User: The target is the polymerase beta nucleotidyltransferase domain-containing protein from Halovivax.

Target sequence: MEPPAETTHRRAAAAFGRSVRDRFDDELEAIHLFGSVVRREERGVDSDVDLLVVLSDDADESRVTEEIRTIAYDIELDYGVVLSLVIRTQSALERDRNQPFVRTVTRTGQTLYG

Starting antibody Fv, numbered sequentially along each chain: VH: QVQLQESGAEVMKPGASVKISCKATGYTFTSLLIEWMKQRPGGGLEYIGEILLKYGSTYYNEKFKGKATFTADTSSNTAYMQLSSLTSEDSAVYYCARIEGGEEYWGQGTTLTVSS VL: DIELTQSPATLSVTPGDSVSLSCRASQSVGSNLHWYQQKSHEPPRLLIKYASQSISGIPSRFSGSGSGTDFTLSINSVETEDFGMYFCGQLDDAPLTFGGGTKLEIK

Co-folded model of the target and the binder:
């Protein structure tokens, strides 16, 4: 499902998703949008864009995380928004599947990739 | 100081295609969100869409899908907009700009005249 | 698409008059409404950002107010260099949209 591209926050989320996917397709399992942007709560330009990035277990986690945060910083500057990233490997996420955060994202998040 | 320099005016026949360039200077990095705008004589601005130069990510106003195509050359910090299947309705001034993110920079405008 | 309706379309005034220009959005844009001035053969120039925030280098006679759907640009004591076109633009939702403009001209 394509993310809604109506607000600045949603356009930034879409740009992030495409940029990360284009660079790390083989090392990426999923990208999920969650939080106030998915719930369509109006917060103006001050609301964070909350994103969960799920890496494959085979990924060079440290390197890929650093590169993903660089992409996020560039997009923050270009769109004037804040990206709040949570980055986990697939196995770490599966291990923690019953934690409240993971359940909330799984139930209410919007998948941008995966 | 960031500057956006557009390519020169164009006179085209109906049915042709044109490619307008927008070169950014004064940046110390290659990431740049560029918006493209259309303004007909005496009219208001129309948002065509946007491109992230570093990453090539695009968004198009639905009204211009199939009409406009954005590309970028990151080595020269240049964005391009191609307009296809030109008609007289495409006659306008086209701006590249950076207006989101709390900053504002505009190109000088590229005048396109489509006449038959 | 969010429509921005500007009124009046044309405003004829004498230098020294104070004027207000209106912009109404078809749905809320919060404070993500911006005002631009455009002179003949020039690109737009930002006057007011986020409905009411001043811009360095813009004369203090320009001010903005409003939020949600109703916005106003005020010019206190119009000067001869102020004649030209004025647009509102919303950067809240894509597609980004602009009003049709108010032409400020000398009476």
């Amino acid at each position: 499902m394509e993310p809604p591209a109506e607000t600045t926050h949603r356009r930034a989320a879409a740009a992030f998703g495409r940029s990360v996917r284009d660079r790390f397709d083989d090392e990426l399992e999923a990208i999920h949008l969650f939080g106030s942007v998915v719930r369509r709560e109006e917060r103006g330009v001050d609301s964070d864009v909350d994103l969960l990035v799920v890496l494959s277990d085979d990924a060079d986690e440290s390197r890929v995380t650093e590169e993903i945060r660089t992409i996020a910083y560039d997009i923050e500057l270009d769109y004037g928004v804040v990206l709040s990233l949570v980055i986990r490997t697939q196995s770490a996420l599966e291990r923690d599947r019953n934690q409240p955060f993971v359940r909330t994202v799984t139930r209410t998040g919007q998948t941008l990739y995966g | 100081q960031v500057q956006l320099q557009e390519s020169g005016a164009e006179v085209m026949k109906p049915g042709a295609s044109v490619k307008i360039s927008c070169k950014a200077t004064g940046y110390t990095f290659t990431s740049l969100l560029i918006e493209w705008m259309k303004q007909r004589p005496g009219g208001g601005l129309e948002y065509i869409g946007e491109i992230l130069l570093k990453y090539g990510s695009t968004y198009y106003n639905e009204k211009f899908k199939g009409k406009a195509t954005f590309t970028a050359d990151t080595s020269s910090n240049t964005a391009y907009m191609q307009l296809s299947s030109l008609t007289s309705e495409d006659s306008a001034v086209y701006y590249c700009a950076r207006i989101e993110g709390g900053e504002e920079y505009w190109g000088q405008g590229t005048t396109l005249t489509v006449s038959s | 698409d969010i429509e921005l309706t500007q009124s009046p379309a044309t405003l004829s005034v004498t230098p020294g008059d104070s004027v207000s220009l209106s912009c109404r959005a078809s749905q809320s844009v919060g404070s993500n409404l911006h005002w631009y001035q455009q002179k003949s053969h020039e690109p737009p120039r930002l006057l007011i950002k986020y409905a009411s925030q001043s811009i360095s280098g813009i004369p203090s006679r320009f001010s903005g107010s409003g939020s949600g759907t109703d916005f106003t640009l005020s010019i206190n004591s119009v000067e001869t260099e102020d004649f030209g076109m004025y647009f509102c633009g919303q950067l809240d939702d894509a597609p980004l949209t602009f009003g049709g403009g108010t032409k400020l001209e000398i009476k």

Advisor: Every structure and binding outcome here is computed, not measured.

User: Heavy-chain S57 hydrogen-bonds to target S19. Characterise the predicted binding outcome of S57W.

Advisor: Impaired binding is predicted, so the starting design remains the parent. No reliable pose emerges, but tryptophan may be too bulky for a spot where a small hydroxyl meets the target helix.

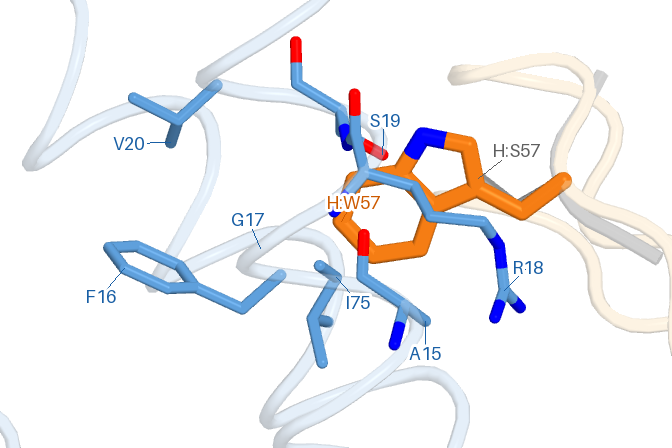
Heavy-chain S57W is overlaid on the parent's pose, with the old side chain gray, the new one orange and target residues, including R18, S19 and I75, blue. The close-ups each come from a single predicted structure, whose polar contacts are dashed; the discussion ignores those that don't recur across predictions.

User: Heavy-chain T30 has no stable contact, and light-chain D92 shares a backbone hydrogen bond with target T8. Tighter or looser binding after heavy-chain T30R and light-chain D92S?

Advisor: Tighter, as modelled, and this design becomes the parent. Heavy-chain R30 only grazes target D74, while light-chain S92 keeps the backbone link and adds hydrogen bonding to target T8. That added bonding could help, as could a positive charge near target D74.

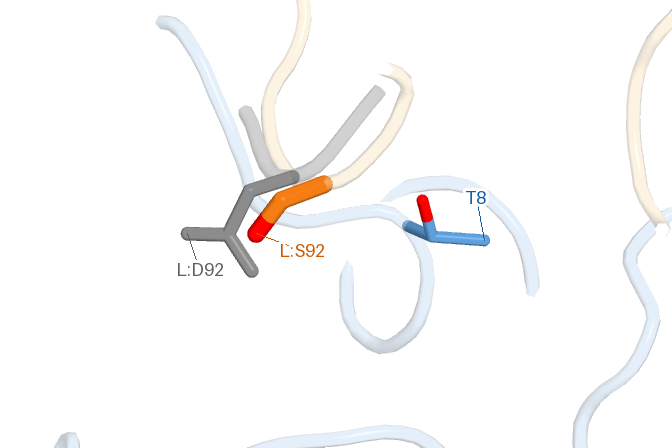
Light-chain D92S is shown beside target T8.

User: Heavy-chain Y55 rests against target S19, R23, I71 and D74, hydrogen-bonding to the last. Heavy-chain R98 bonds to target L77's backbone and forms a salt bridge with D78, while light-chain L96 brushes target R11. If the parent acquires heavy-chain Y55L and R98N plus light-chain L96D, which way does binding move?

Advisor: Sharply downward, the prediction says, with no dependable pose, so the swaps are dropped. Losing the aromatic ring, its hydroxyl and a salt bridge together is a plausible cause.

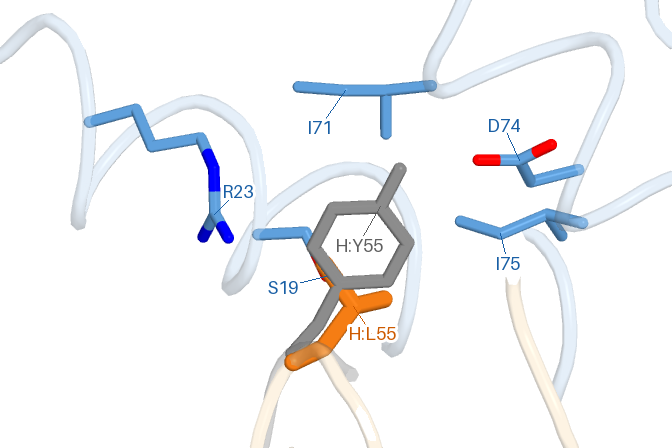
Heavy-chain Y55L is overlaid on the parent's pose near target S19, R23, I71 and D74.

User: Heavy-chain L33 lies against target D78 and Y79, with a backbone hydrogen bond to D78. Real talk, is L33Y bad news for binding?

Advisor: Yes, predicted binding suffers badly, and leucine stays. The complex cannot be modelled with confidence. Tyrosine's longer, rigid side chain probably crowds a space that leucine fits.

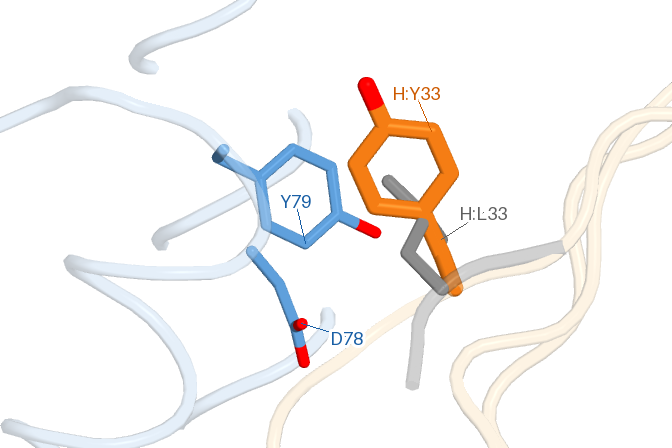
Heavy-chain L33Y is overlaid on the parent's pose beside target D78 and Y79.

User: Heavy-chain S31 touches target D74 and hydrogen-bonds to D78, and light-chain L91 has a backbone hydrogen bond to target T8. Characterise the outcome of heavy-chain S31T with light-chain L91N.

Advisor: Severely impaired binding is predicted, and the parent stands. With no trustworthy pose, the cause is unclear. Threonine's extra methyl might crowd the target helix, or asparagine might poorly replace a nonpolar side chain.

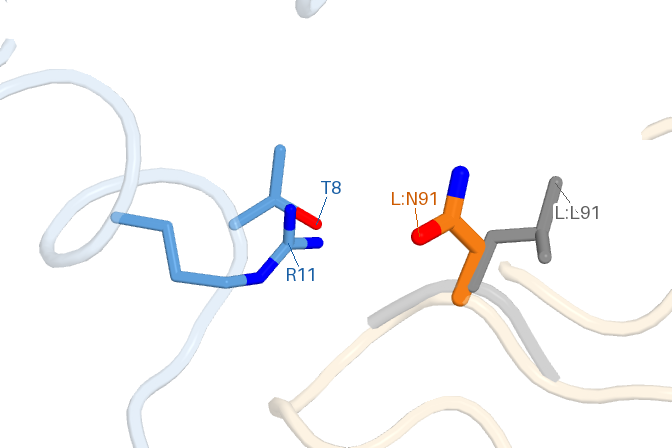
Light-chain L91N is overlaid on the parent's pose near target T8 and R11.

User: Heavy-chain Y55 contacts target S19, R23, I71 and D74, and light-chain D93 leans on target T7. Tighter or looser after heavy-chain Y55R and light-chain D93N?

Advisor: Much looser, by prediction, so neither swap is kept. No convincing pose appears. Arginine would remove the aromatic packing and put a positive charge near target R23, though the light-chain swap may also contribute.

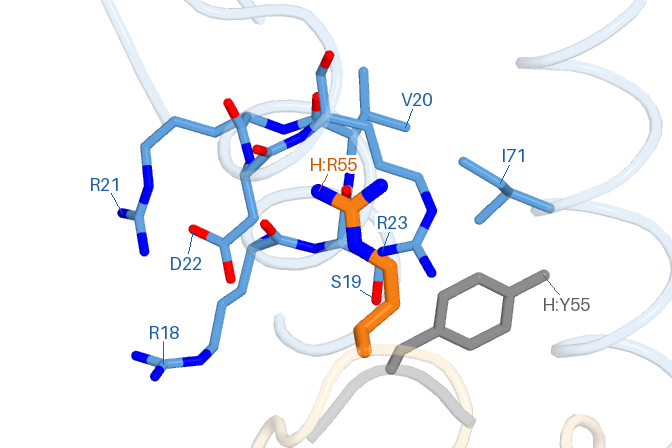
Heavy-chain Y55R is overlaid on the parent's pose near target S19, D22, R23 and I71.

User: Heavy-chain R30 grazes target D74, and light-chain N32 grazes target T8. Light-chain A94 touches target R11 and shares a backbone hydrogen bond with E6. Suppose the parent takes heavy-chain R30T plus light-chain N32E and A94D: where does binding go?

Advisor: Upward, as computed, making this the parent. Light-chain D94 loses the backbone bond but forms a salt bridge with target R11. Heavy-chain T30 only skims target D74 and L77, as light-chain E32 does target T7 and T8. The new charge pair seems the likeliest contributor, though it is not tested alone.

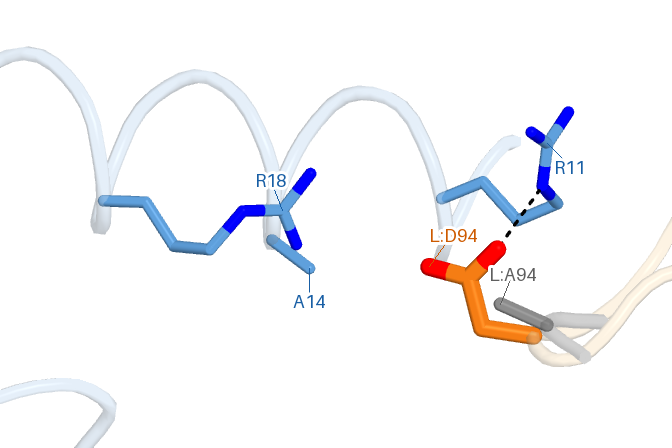
Light-chain A94D is shown near target R11, A14 and R18, with the old binder overlaid on the new pose.

User: Light-chain D93 and D94 form salt bridges with target R10 and R11 respectively, and light-chain L96 rests on R11 too. Are light-chain D93E, D94F and L96G bad news?

Advisor: Yes, expected binding suffers greatly, and the parent is retained. No pose is credible. Phenylalanine cannot pair with target R11's charge and glycine has no side chain to support it, which may explain the drop.

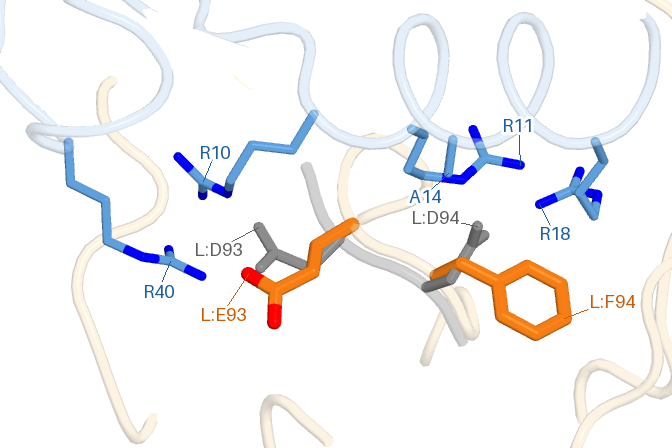
Light-chain D94F and D93E are overlaid on the parent's pose near target R10, R11, R18 and R40.

User: Heavy-chain T30 skims target D74 and L77. Heavy-chain E100 touches target Y79 and forms a salt bridge with target R11, which light-chain L96 also contacts. Characterise heavy-chain T30R and E100N with light-chain L96I.

Advisor: Improved binding is predicted, and all three carry forward. Heavy-chain R30 now lies against target Y73 and forms a salt bridge with D74. Heavy-chain N100 hydrogen-bonds to target R11 and still touches Y79, while light-chain I96 preserves the R11 packing. Elsewhere, backbone-mediated hydrogen bonds appear from light-chain S28 to target R40 and from light-chain E32 to target T8. Since light-chain D94 already pairs with target R11, a neutral amide may suffice at heavy-chain 100, but the credit cannot be divided.

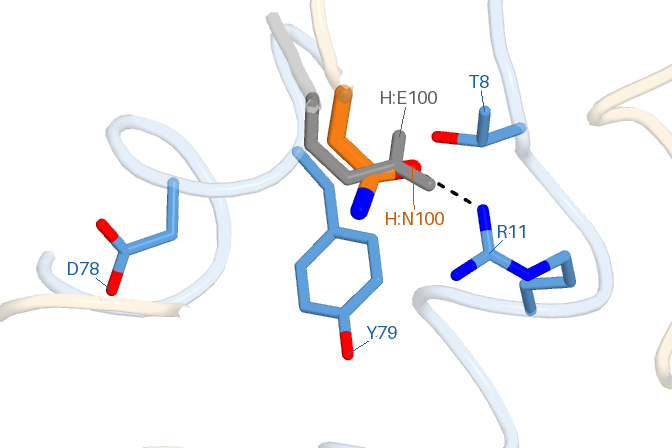
Heavy-chain E100N is shown with target T8, R11, D78 and Y79.

User: Heavy-chain L52 sits against target D78. Heavy-chain T58 has a backbone hydrogen bond to target R18, where heavy-chain Y59 also rests. Tighter or looser after L52T, T58L and Y59I?

Advisor: Far looser, as modelled, so the parent stays. The pose is too uncertain to read. Reshaping this much of CDR-H2 may spoil its fit against the helices carrying target R18 and D78.

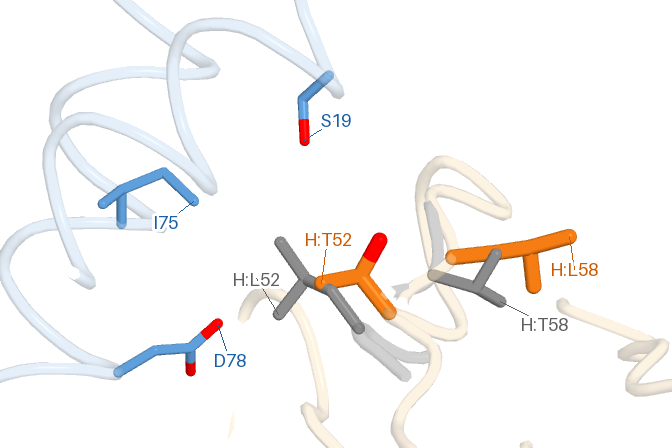
Heavy-chain L52T and T58L are shown with target S19, I75 and D78.

User: Light-chain L91 nestles against target T8. If the parent gains L91K alone, which direction does binding take?

Advisor: Steeply downward, by prediction, and leucine is kept. The lysine hardly reaches target R11, the pose shifts, and light-chain S28 and E32 lose their bonds to target R40 and T8. A long, charged side chain seems ill suited to this packing site, especially near an arginine.

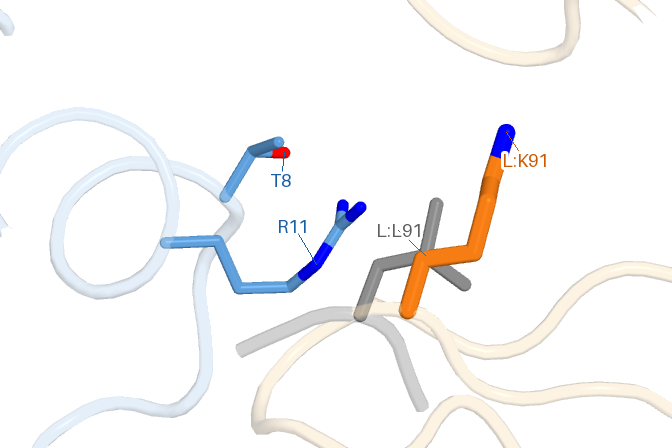
Light-chain L91K is shown with target T8 and R11.

User: Light-chain Y50 lies against target P4 and T7, and light-chain D94 has its salt bridge with target R11. Frankly, do Y50R and D94P spell trouble?

Advisor: Yes, computed binding suffers heavily, so both are discarded. Light-chain R50 contacts target P3 instead, light-chain P94 has no lasting contact, and the light-chain S28 and E32 bonds vanish. Both designs that remove the acid at light-chain 94 fare badly, suggesting it matters, although each includes other swaps.

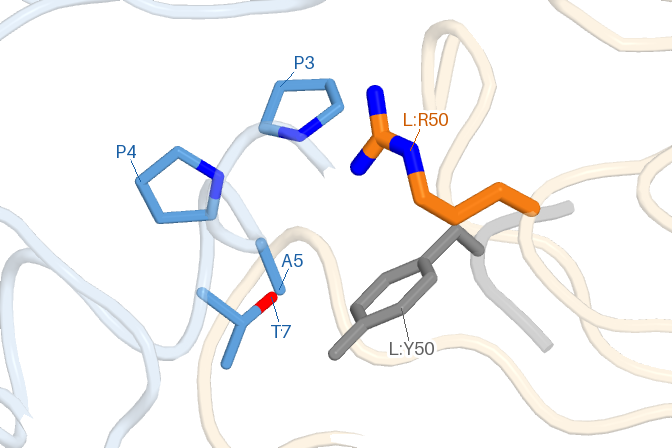
Light-chain Y50R is shown with target P3, P4, A5 and T7.

User: Heavy-chain S31 still touches target D74 and hydrogen-bonds to D78. Characterise the outcome of S31N.

Advisor: Impaired binding is expected, so serine remains. Asparagine makes the same contacts, which leaves the decline unexplained.

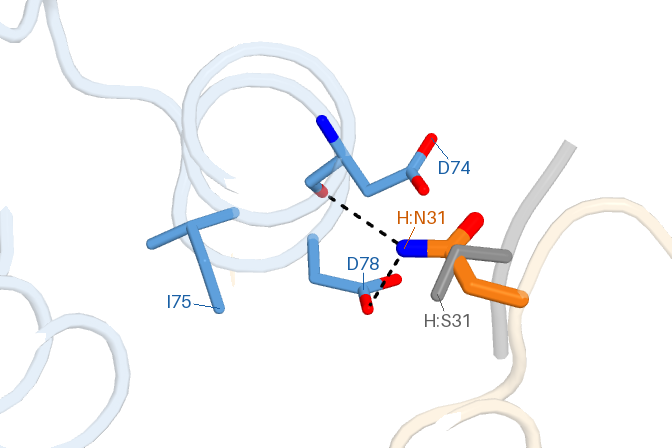
Heavy-chain S31N is shown with target D74, I75 and D78.

User: Heavy-chain S31 meets target D74 and D78, heavy-chain L52 meets target D78, and light-chain G30 has no consistent partner. Tighter or looser after heavy-chain S31K and L52M with light-chain G30L?

Advisor: Neither, really: predicted binding is about level, and the parent is unchanged. Heavy-chain K31 bonds to target L77's backbone, heavy-chain M52 spreads over target D74, I75 and D78, and light-chain L30 reaches target E6. These gains may simply offset the serine's lost contacts.

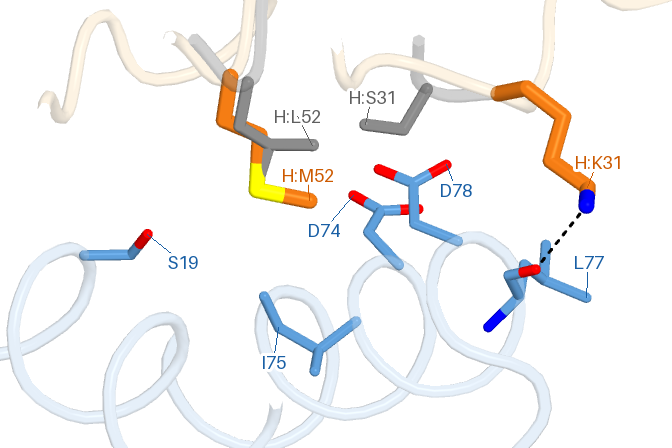
Heavy-chain L52M and S31K are shown with target D74, I75, L77 and D78.

User: Heavy-chain L32 brushes target D78, heavy-chain R98 forms a salt bridge with it, and heavy-chain T58 has its backbone bond to target R18. Were the parent to acquire L32Q, T58D and R98V, where would binding move?

Advisor: Probably nowhere; the prediction stays flat and the swaps are not adopted. The pose is different, however. Heavy-chain Q32 grazes target T106, heavy-chain D58 grazes target R97 and R103, and heavy-chain V98 has no stable contact. The tie therefore says little about whether the salt bridge is dispensable in the parent's pose.

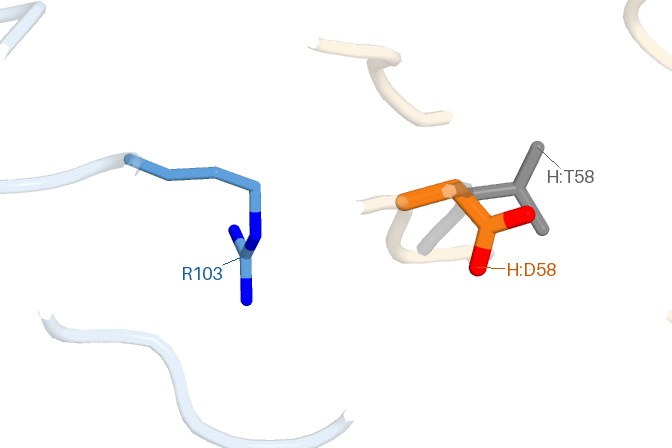
Heavy-chain T58D is shown near target R103, with the old binder overlaid on the new pose.

User: Heavy-chain Y55 contacts target R23 and I71 and hydrogen-bonds to D74. Heavy-chain Y59 rests on target R18, and heavy-chain R98 pairs with target D78. Are Y55E, Y59N and R98M bad news?

Advisor: Yes, modelled binding suffers severely, and the parent holds. No clear pose emerges. The swaps remove aromatic surface and a charge pair, and the glutamate may also repel target D74.

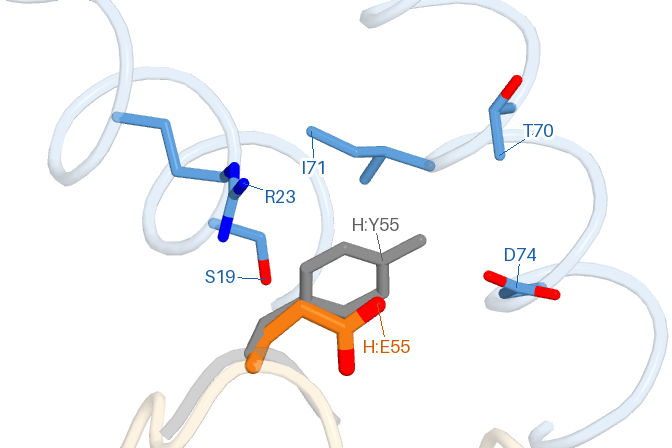
Heavy-chain Y55E is overlaid on the parent's pose near target R23, I71 and D74.

User: Heavy-chain Y59 leans on target R18, and light-chain D93 forms salt bridges with target R10 and R40. Characterise heavy-chain Y59N with light-chain D93Y.

Advisor: Impaired binding is predicted, so neither is kept. In a shifted pose, heavy-chain N59 hydrogen-bonds to target R18 and Y79, and light-chain Y93 lies against target A5 and T7. Some packing appears elsewhere, but heavy-chain E50 loses its salt bridge to target R18, and heavy-chain N100 lets go of target R11 and Y79. The new contacts apparently fail to repay the lost charge pairs.

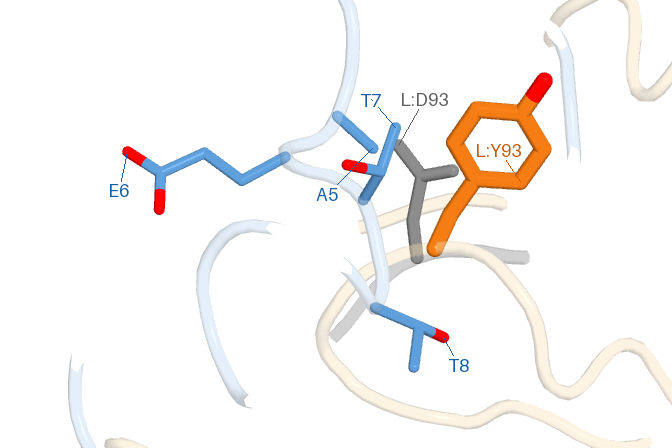
Light-chain D93Y is shown near target A5, E6, T7 and T8, with the old binder overlaid on the new pose.

User: Heavy-chain G101 only just reaches target Y79 and G80. Tighter or looser after G101N?

Advisor: Tighter, as predicted, and this design becomes the parent. The asparagine settles against target Y79 and G80 and hydrogen-bonds to L77's backbone. Helix ends expose backbone carbonyls, so an amide probably suits this spot, enough to outweigh the accompanying loss of the light-chain S28 and E32 hydrogen bonds.

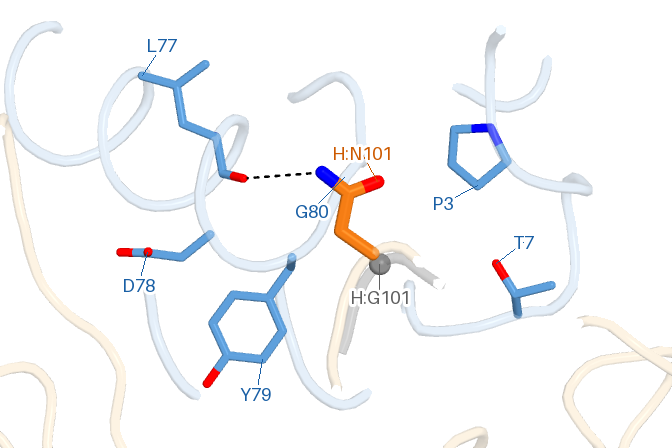
Heavy-chain G101N is shown with target L77, D78, Y79 and G80.

User: Which design comes out best overall?

Advisor: The one just described: VH: QVQLQESGAEVMKPGASVKISCKATGYTFRSLLIEWMKQRPGGGLEYIGEILLKYGSTYYNEKFKGKATFTADTSSNTAYMQLSSLTSEDSAVYYCARINNGEEYWGQGTTLTVSS VL: DIELTQSPATLSVTPGDSVSLSCRASQSVGSELHWYQQKSHEPPRLLIKYASQSISGIPSRFSGSGSGTDFTLSINSVETEDFGMYFCGQLSDDPITFGGGTKLEIK

It carries heavy-chain T30R, E100N and G101N with light-chain N32E, D92S, A94D and L96I. Its predicted binding is far better than the starting design's, with moderate confidence in the modelled interface.

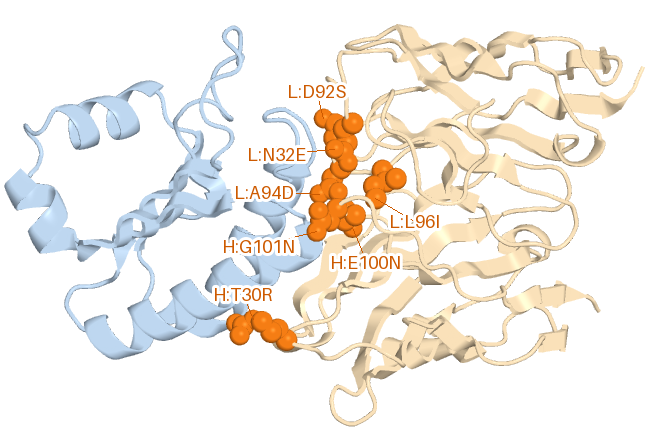
The whole final complex is shown with the target pale blue, the binder pale orange and side chains that differ from the start as orange spheres.

User: What does this target want from a binder?

Advisor: The predictions favor matching charges across two patches. The basic patch of target R10, R11 and R18 takes acids: heavy-chain E35 and E50 and light-chain D93 and D94. Light-chain I96 adds nonpolar packing there, and heavy-chain N100 a neutral hydrogen bond. The acidic patch of target D74 and D78 takes positive charges at heavy-chain R30, K54 and R98, with hydroxyls at heavy-chain S31 and Y55, whose ring also covers target R23 and I71.

Single swaps give the clearest evidence. They favor asparagine over glycine at heavy-chain 101, and argue against tryptophan for serine at heavy-chain 57, tyrosine for leucine at heavy-chain 33, asparagine for serine at heavy-chain 31 and lysine for leucine at light-chain 91. Less certainly, because those swaps come in groups, the predictions favor keeping the tyrosines at heavy-chain 55 and 59 and the aspartates at light-chain 93 and 94.